# Nanobody substitutions against a Methylococcales J domain-containing protein

The target was a J domain-containing protein from Methylococcales, possibly one domain of it: MNVRQKDLYKILGVIDSAEIVVIKAAYKALMMMYHPDRSDGNKEEAIKKAKELNEAYTILTDPDKRKKYDMDRSGTTFKSAEKSEEELRTKKELKKSLAEIKTLLKEFQQLVKTLSH

The starting nanobody was: QVQLVESGGGLVQAGGSLRLSCAASGSISSANNAGWYRQAPGKQRELVAAIYPGDFLRYADSVKGRFTLSRDNAKNTVYLQMNSLKPEDTAVYYCNVLLDTYYWGQGTQVTVSS

This is the structural model for those sequences.
């Protein structure tokens, strides 16, 4: 258990910018693997996976729920910053890893200053 | 707890129709997955039709165009309309929903005579 309960994008095996059509396709494929009669082995694992997939689907295919989830996830990611994710490939144009926090806006400008050196 | 009770099975001639009903003892409006499975003697249980979140429907290839799944949340009931029945549709049909766990009904026999 973490500051975030779970990473719904990882549960579906998609990136966090995935289009809804991709999210729906991933869900459909994964549910075929974990429904009661296609799962061989642990029945409890199949139930757990099905519930995780359904939660991810329900949240990520509803625009309002997805927006709230993404906002909460950004705050959690910031609070987990000691988790060295910062540098990464960088700049990922969308991710200002450190730049997601309001005061961070200023630290982001400091970071940008460093990068624009 | 939710109990599921199937009904509507029976003996029917090939080409005939049956409508299966699955009544739940509690609300299934929050059920994420609901559907029908069947098991013929000596075979593994197989999916017949399911409805998933977002009203996404899936049918086994062998029943496409002949069977229609529907759900009435106000009546806590899942239906399977079976048309153009064939002898190979003979099986015990089970209703299934996913809430906190998978719940199964006890099954209803469908026998299609040639």
């Amino acid at each position: 258990m973490n500051v975030r309960q779970k990473d719904l994008y990882k549960i579906l095996g998609v990136i966090d910018s995935a289009e809804i059509v991709v999210i729906k396709a991933a869900y459909k494929a994964l549910m075929m693997m974990y429904h009661p009669d296609r799962s061989d082995g642990n029945k409890e694992e199949a139930i757990k996976k099905a519930k995780e997939l359904n939660e991810a689907y329900t949240i990520l295919t509803d625009p309002d729920k997805r927006k709230k989830y993404d906002m909460d996830r950004s705050g959690t990611t910031f609070k987990s910053a000691e988790k060295s994710e910062e540098e990464l490939r960088t700049k990922k144009e969308l991710k200002k890893s450190l730049a997601e926090i309001k005061t961070l806006l200023k630290e982001f400008q400091q970071l940008v200053k460093t990068l624009s050196h | 707890q939710v109990q599921l009770v199937e009904s509507g099975g029976g003996l029917v001639q090939a080409g005939g129709s049956l409508r299966l009903s699955c009544a739940a003892s509690g609300s299934i409006s929050s059920a994420n997955n609901a559907g029908w499975y069947r098991q013929a003697p000596g075979k593994q249980r197989e999916l017949v039709a399911a409805i998933y979140p977002g009203d996404f429907l899936r049918y086994a290839d062998s029943v496409k165009g002949r069977f229609t799944l529907s759900r009435d949340n106000a009546k806590n009931t899942v239906y399977l309309q079976m048309n153009s029945l064939k002898p190979e549709d003979t099986a015990v049909y089970y209703c299934n929903v996913l809430l906190d766990t998978y719940y199964w009904g006890q099954g209803t026999q469908v026998t299609v005579s040639s």

The site comprised the target's helical residues Tyr27, Lys28, Met31, Met32, Ile47, Ala50, Lys51, Asn54, Tyr57 and Thr58, with a loop carrying His35, Pro36 and Asp37. All three nanobody CDRs and part of the framework faced it. Numbering is sequential along each chain and follows no antibody scheme. Every structure and change in binding described here was computed, not measured.

## Asn33Lys

Predicted binding after Asn33Lys was reduced relative to the starting design. In CDR1, Asn33 had hydrogen-bonded to the target's Asn54, whereas the lysine variant could not be placed reliably. A long, charged side chain may be a poor replacement for that compact amide.

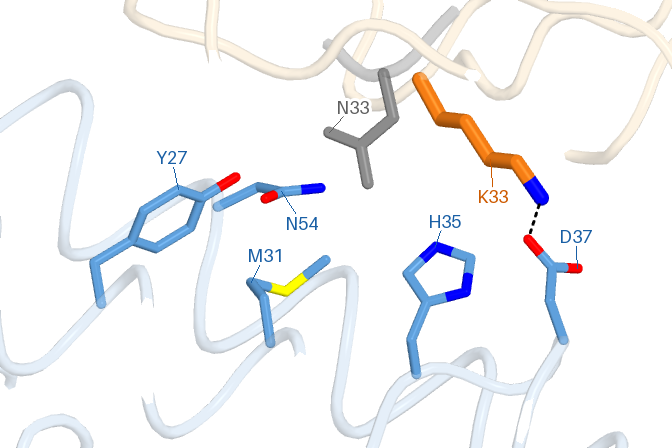
Asn33Lys near the target's Tyr27, His35 and Asn54, with the old side chain gray, the new one orange and target residues blue. Each close-up shows one of several predicted models, with close polar atoms joined by dashes; a bond that most other predictions lack is treated as absent in the text.

## Asn32Leu and Asn33Leu

Asn32Leu with Asn33Leu was predicted to underperform the running best, still the starting design. Both CDR1 asparagines had met the target's Asn54, the first by packing and the second by hydrogen bonding. Leucine's side chain cannot hydrogen-bond, but no dependable complex emerged and the two effects could not be separated.

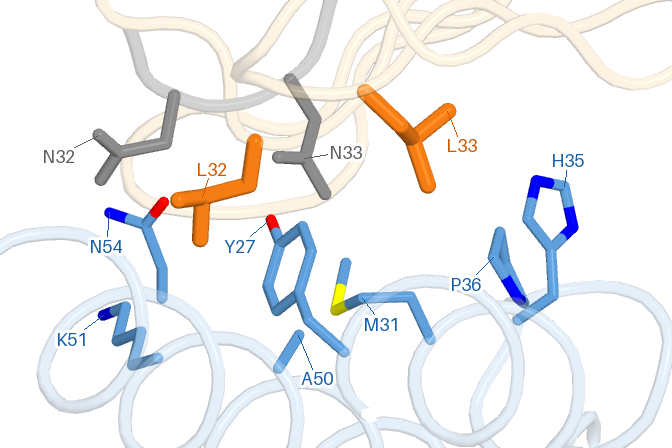
Asn32Leu and Asn33Leu near the target's Tyr27, Met31 and Asn54.

## Phe56Leu

With Phe56Leu, modelled binding improved, and this design became the running best. Phe56 in CDR2 had rested against the target's Lys28, while leucine reached Tyr27 and Tyr57 as well. The binder's Asn33 also gained a hydrogen bond to Tyr27. The more flexible side chain perhaps settled better against the two rings.

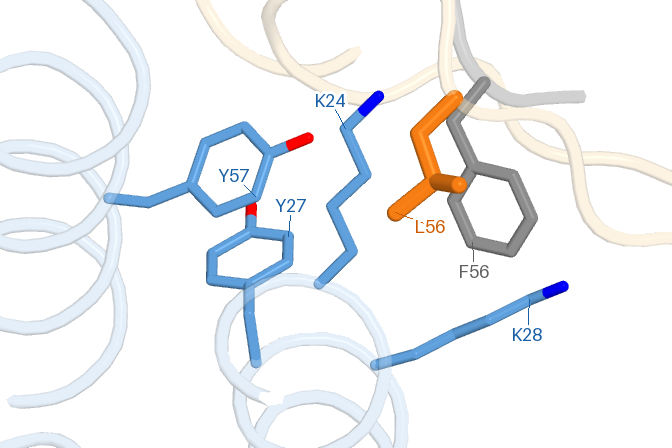
Phe56Leu beside the target's Tyr27, Lys28 and Tyr57.

## Leu56Ile and Asn96Asp

For Leu56Ile with Asn96Asp, binding was expected to fall sharply. Leu56 had lain against the target's Tyr27, Lys28 and Tyr57, and Asn96 in CDR3 had only grazed Pro36. The variant had no trustworthy placement. Branching nearer the backbone at 56, a new negative charge at 96, or both could have been responsible.

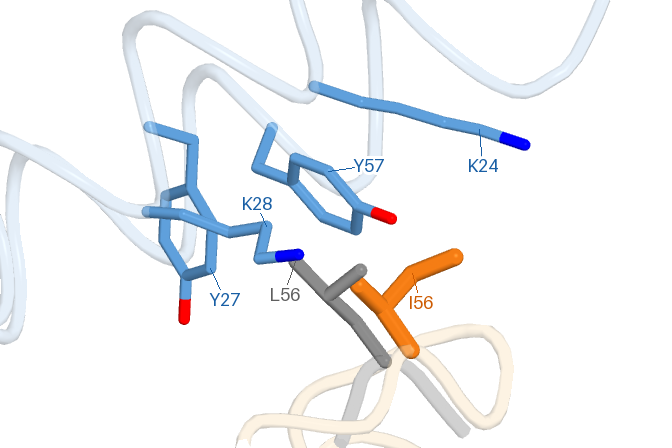
Leu56Ile beside the target's Tyr27, Lys28 and Tyr57.

## Pro53Val and Arg58Tyr

Predicted binding after Pro53Val and Arg58Tyr improved, and both CDR2 substitutions were carried forward. Valine kept proline's packing on the target's Tyr27 and Tyr57, and added contact with Asn54 and a backbone hydrogen bond to Tyr27. Tyr58 lay against Lys28 and Met32, as arginine had. A freer backbone or the removal of positive charge beside Lys28 may have helped, but neither substitution was tested alone.

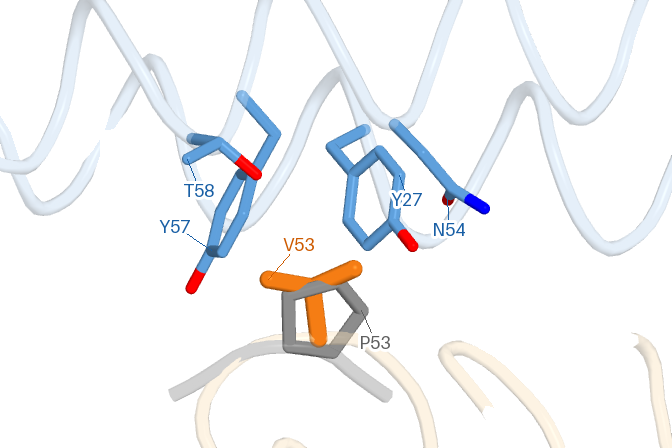
Pro53Val among the target's Tyr27, Asn54, Tyr57 and Thr58.

## Asn96Arg

Asn96Arg underperformed the running best in the prediction. Arginine exchanged a glancing contact with the target's Pro36 for one with His35. Meanwhile, framework Arg45 lost its salt bridge to Asp37, and framework Trp104 came off Pro36. The larger side chain seemed to disturb the framework's seating on this loop.

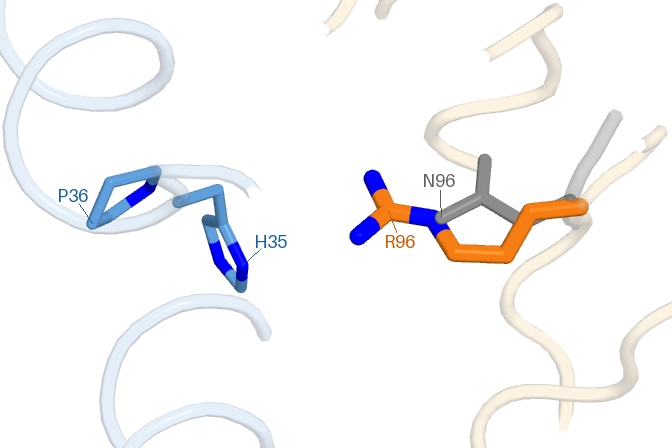
Asn96Arg near the target's His35 and Pro36.

## Asn33Phe

With Asn33Phe, computed binding deteriorated. The hydrogen bonds to the target's Tyr27 and Asn54 disappeared, and the ring merely brushed His35. The binder's Tyr37 and Asn96 gained hydrogen bonds to His35, and its Tyr52 reached Lys28. However, Leu57 lost a backbone hydrogen bond to Lys28, Tyr58 left that lysine, and Trp104 left Pro36. The ring apparently shifted the interface unfavorably.

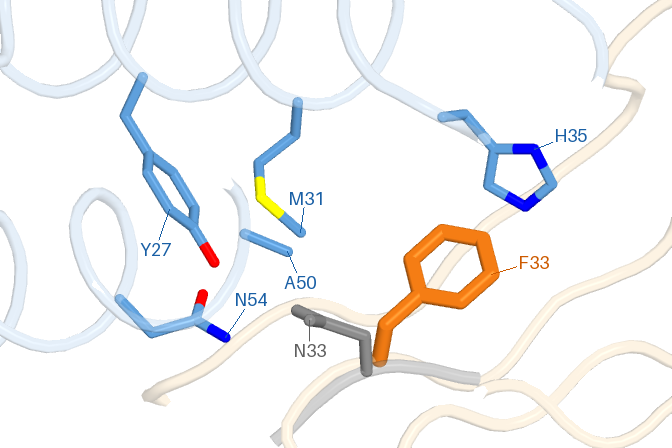
Asn33Phe near the target's Tyr27, His35 and Asn54.

## Asp100Gly

For Asp100Gly, the model expected binding to fall. This CDR3 position kept its backbone hydrogen bond to the target's Lys51, so the contacts did not explain the result. Glycine may have loosened the loop or removed a useful negative charge near the lysine.

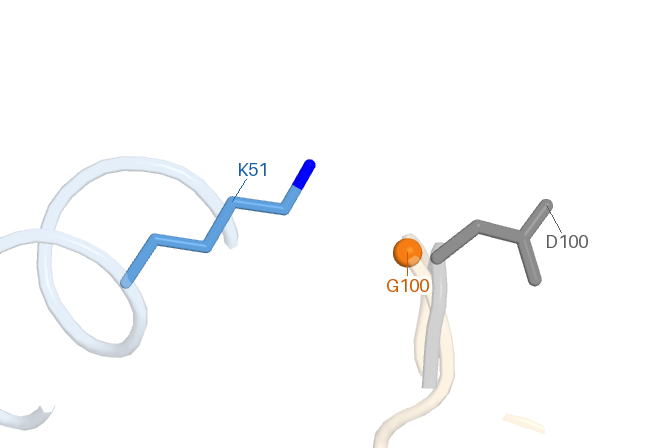
Asp100Gly beside the target's Lys51.

## Leu98Asn

Predicted binding after Leu98Asn was greatly reduced. Leu98 in CDR3 had made only light contact with the target's Ala50 and Asn54, yet the variant had no convincing bound arrangement. Such slight contacts hardly explained the loss, though the hydrophobic leucine may have supported the loop's shape.

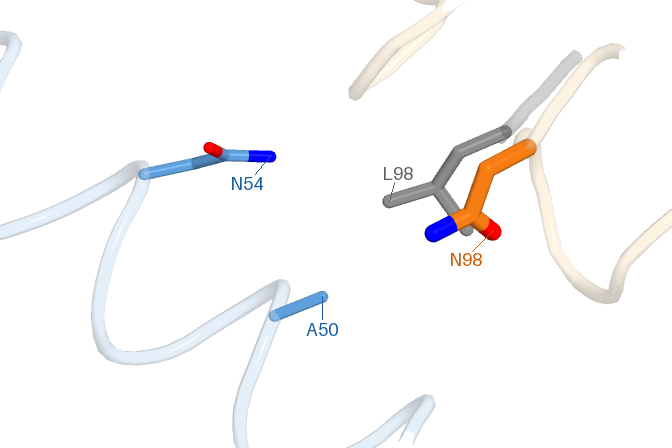
Leu98Asn near the target's Ala50 and Asn54.

## Leu98Ile and Tyr102Arg

Leu98Ile with Tyr102Arg was predicted to fall far short of the running best. Leu98 had skimmed the target's Ala50 and Asn54, while Tyr102, also in CDR3, had covered Pro36, Ile47 and Ala50. The variant could not be positioned reliably. Arginine would seem ill suited to that nonpolar patch, but isoleucine may also have contributed.

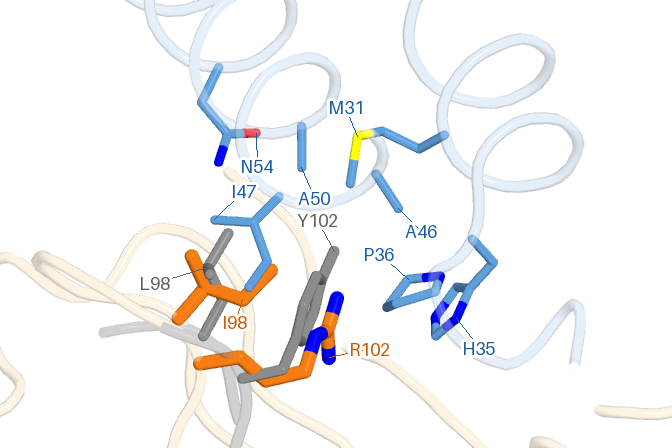
Leu98Ile and Tyr102Arg near the target's Pro36, Ile47, Ala50 and Asn54.

## Asn33Gly and Tyr58Leu

With Asn33Gly and Tyr58Leu, modelled binding deteriorated markedly. The pair removed the amide that had bonded to the target's Tyr27 and Asn54, and the ring that had rested on Lys28 and Met32. The resulting complex was too uncertain to interpret, and either loss could have mattered.

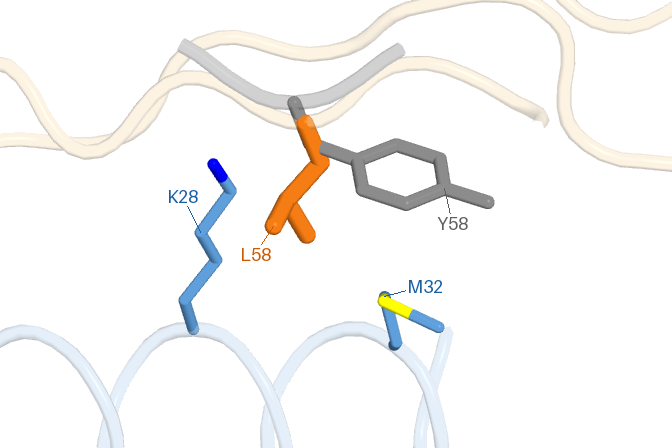
Tyr58Leu beside the target's Lys28 and Met32, with the variant laid onto the earlier design's pose.

## Tyr52Ala

For Tyr52Ala, binding was expected to fall. In CDR2, tyrosine had spanned the target's Tyr27 and Met31, whereas alanine touched only Tyr27. A methyl group was probably too short to cover the methionine's nonpolar surface.

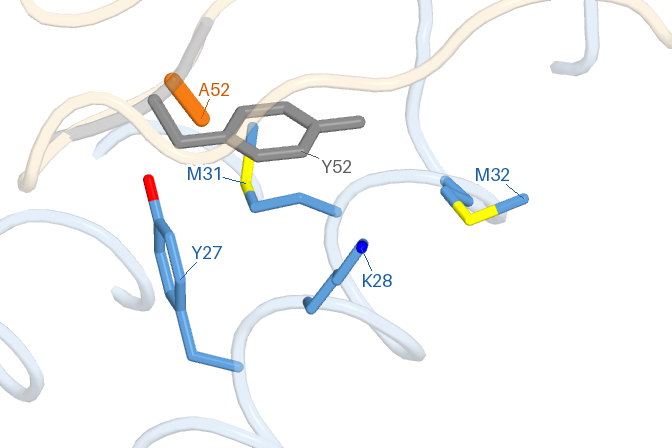
Tyr52Ala near the target's Tyr27 and Met31.

## Asn33Ser and Tyr58Glu

Predicted binding after Asn33Ser and Tyr58Glu was reduced. Serine lost the hydrogen bonds to the target's Tyr27 and Asn54 and scarcely reached Met31. Glutamate kept the packing on Lys28 and Met32 and added a salt bridge to Lys28. That favorable charge pair did not make the combination a gain, and its own effect remained unknown.

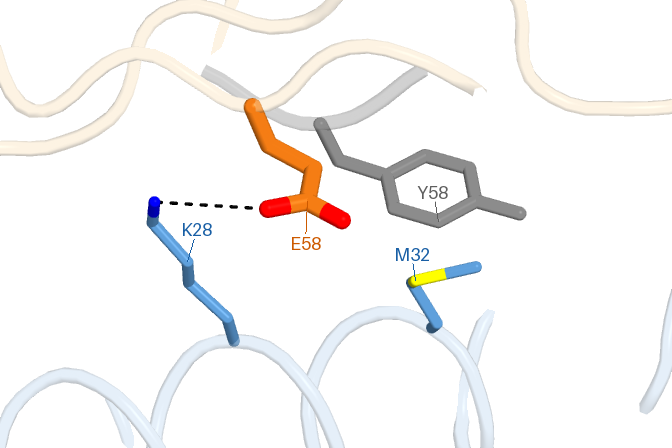
Tyr58Glu beside the target's Lys28 and Met32.

## Tyr102Pro

Tyr102Pro was predicted to underperform the running best. Proline retained contact with the target's Ile47 but lost Pro36 and Ala50. Although nonpolar, it likely lacked the reach to span this patch, and it may also have constrained the CDR3 backbone.

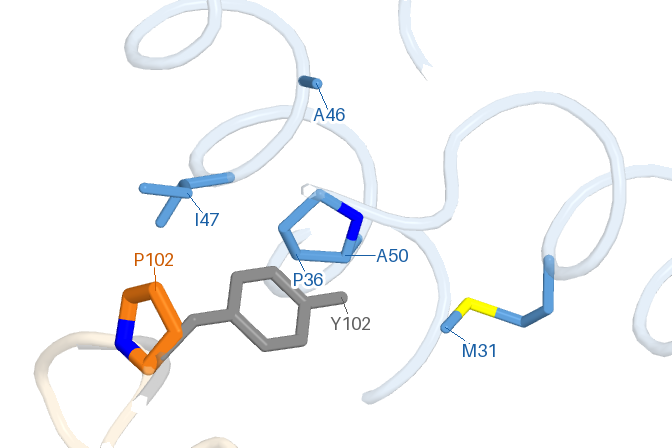
Tyr102Pro near the target's Pro36, Ile47 and Ala50.

## Asn33Thr

With Asn33Thr, computed binding held about steady, and the running best kept its asparagine. Threonine gave up the hydrogen bond to the target's Tyr27 but preserved the one to Asn54 and packed against Met31. The bond to Asn54, absent with phenylalanine and serine, therefore looked like this position's more important contribution.

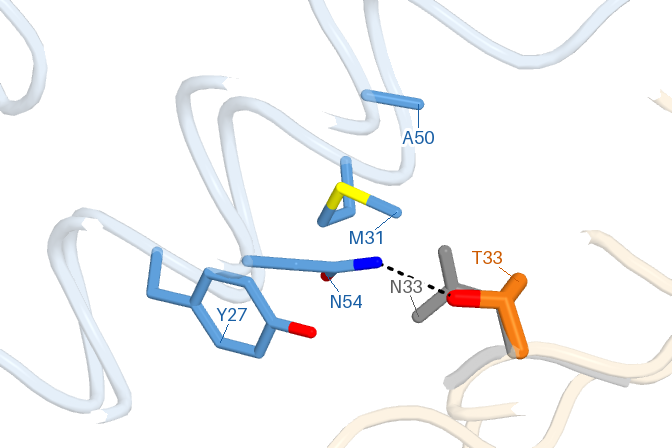
Asn33Thr near the target's Tyr27, Met31 and Asn54.

## Leu56Trp

For Leu56Trp, the model expected binding to rise, and the substitution was kept. Tryptophan retained the target's Tyr27 and Lys28 and traded Tyr57 for Met32, which the binder's Leu47 and Tyr52 now also reached. Asn33 lost its hydrogen bond to Tyr27, Leu57 its backbone bond to Lys28, and Tyr58 its packing on Lys28. Better burial of Met32 plausibly outweighed those losses. Size alone was no explanation, since leucine had ranked above phenylalanine.

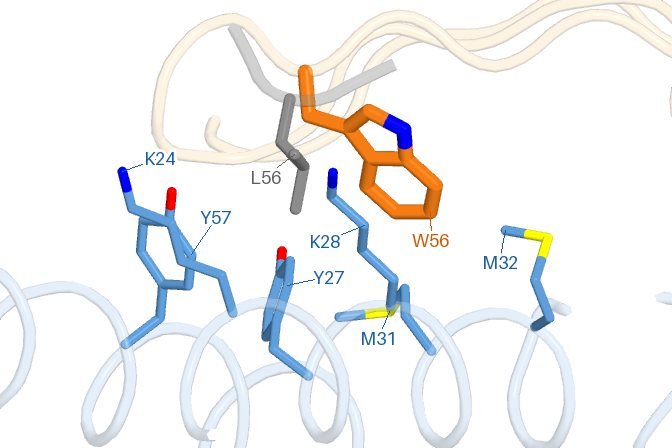
Leu56Trp among the target's Tyr27, Lys28, Met32 and Tyr57.

## The resulting design and what the target favors

The best design overall was: QVQLVESGGGLVQAGGSLRLSCAASGSISSANNAGWYRQAPGKQRELVAAIYVGDWLYYADSVKGRFTLSRDNAKNTVYLQMNSLKPEDTAVYYCNVLLDTYYWGQGTQVTVSS

It differed from the start by Pro53Val, Phe56Trp and Arg58Tyr, all in CDR2. Its predicted binding was far better than the start's, with moderate confidence in the modelled interface.

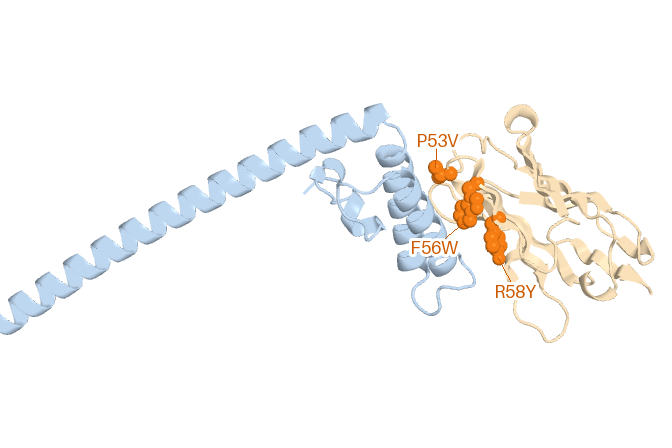
The whole final complex, with the target pale blue, the binder pale orange and side chains that differ from the start as orange spheres.

The predictions favored broad hydrophobic coverage of the target's Tyr27, Lys28, Met31 and Met32, supplied by the binder's Tyr52, Trp56 and Tyr58, with Val53 against Asn54 and Tyr57. Valine and Tyr58 were supported only as a pair. At binder position 33, they favored a compact polar residue able to hydrogen-bond to the target's Asn54, either asparagine or threonine.

In CDR3, they favored keeping hydrophobic Leu98 by the target's Ala50, Asp100 by Lys51, and the Tyr102 ring over Pro36 and Ile47, with framework Tyr37 and Trp104 seated on Pro36. They argued against lysine or phenylalanine at binder position 33, arginine at 96, asparagine at 98, glycine at 100, and shrinking the tyrosines at 52 and 102.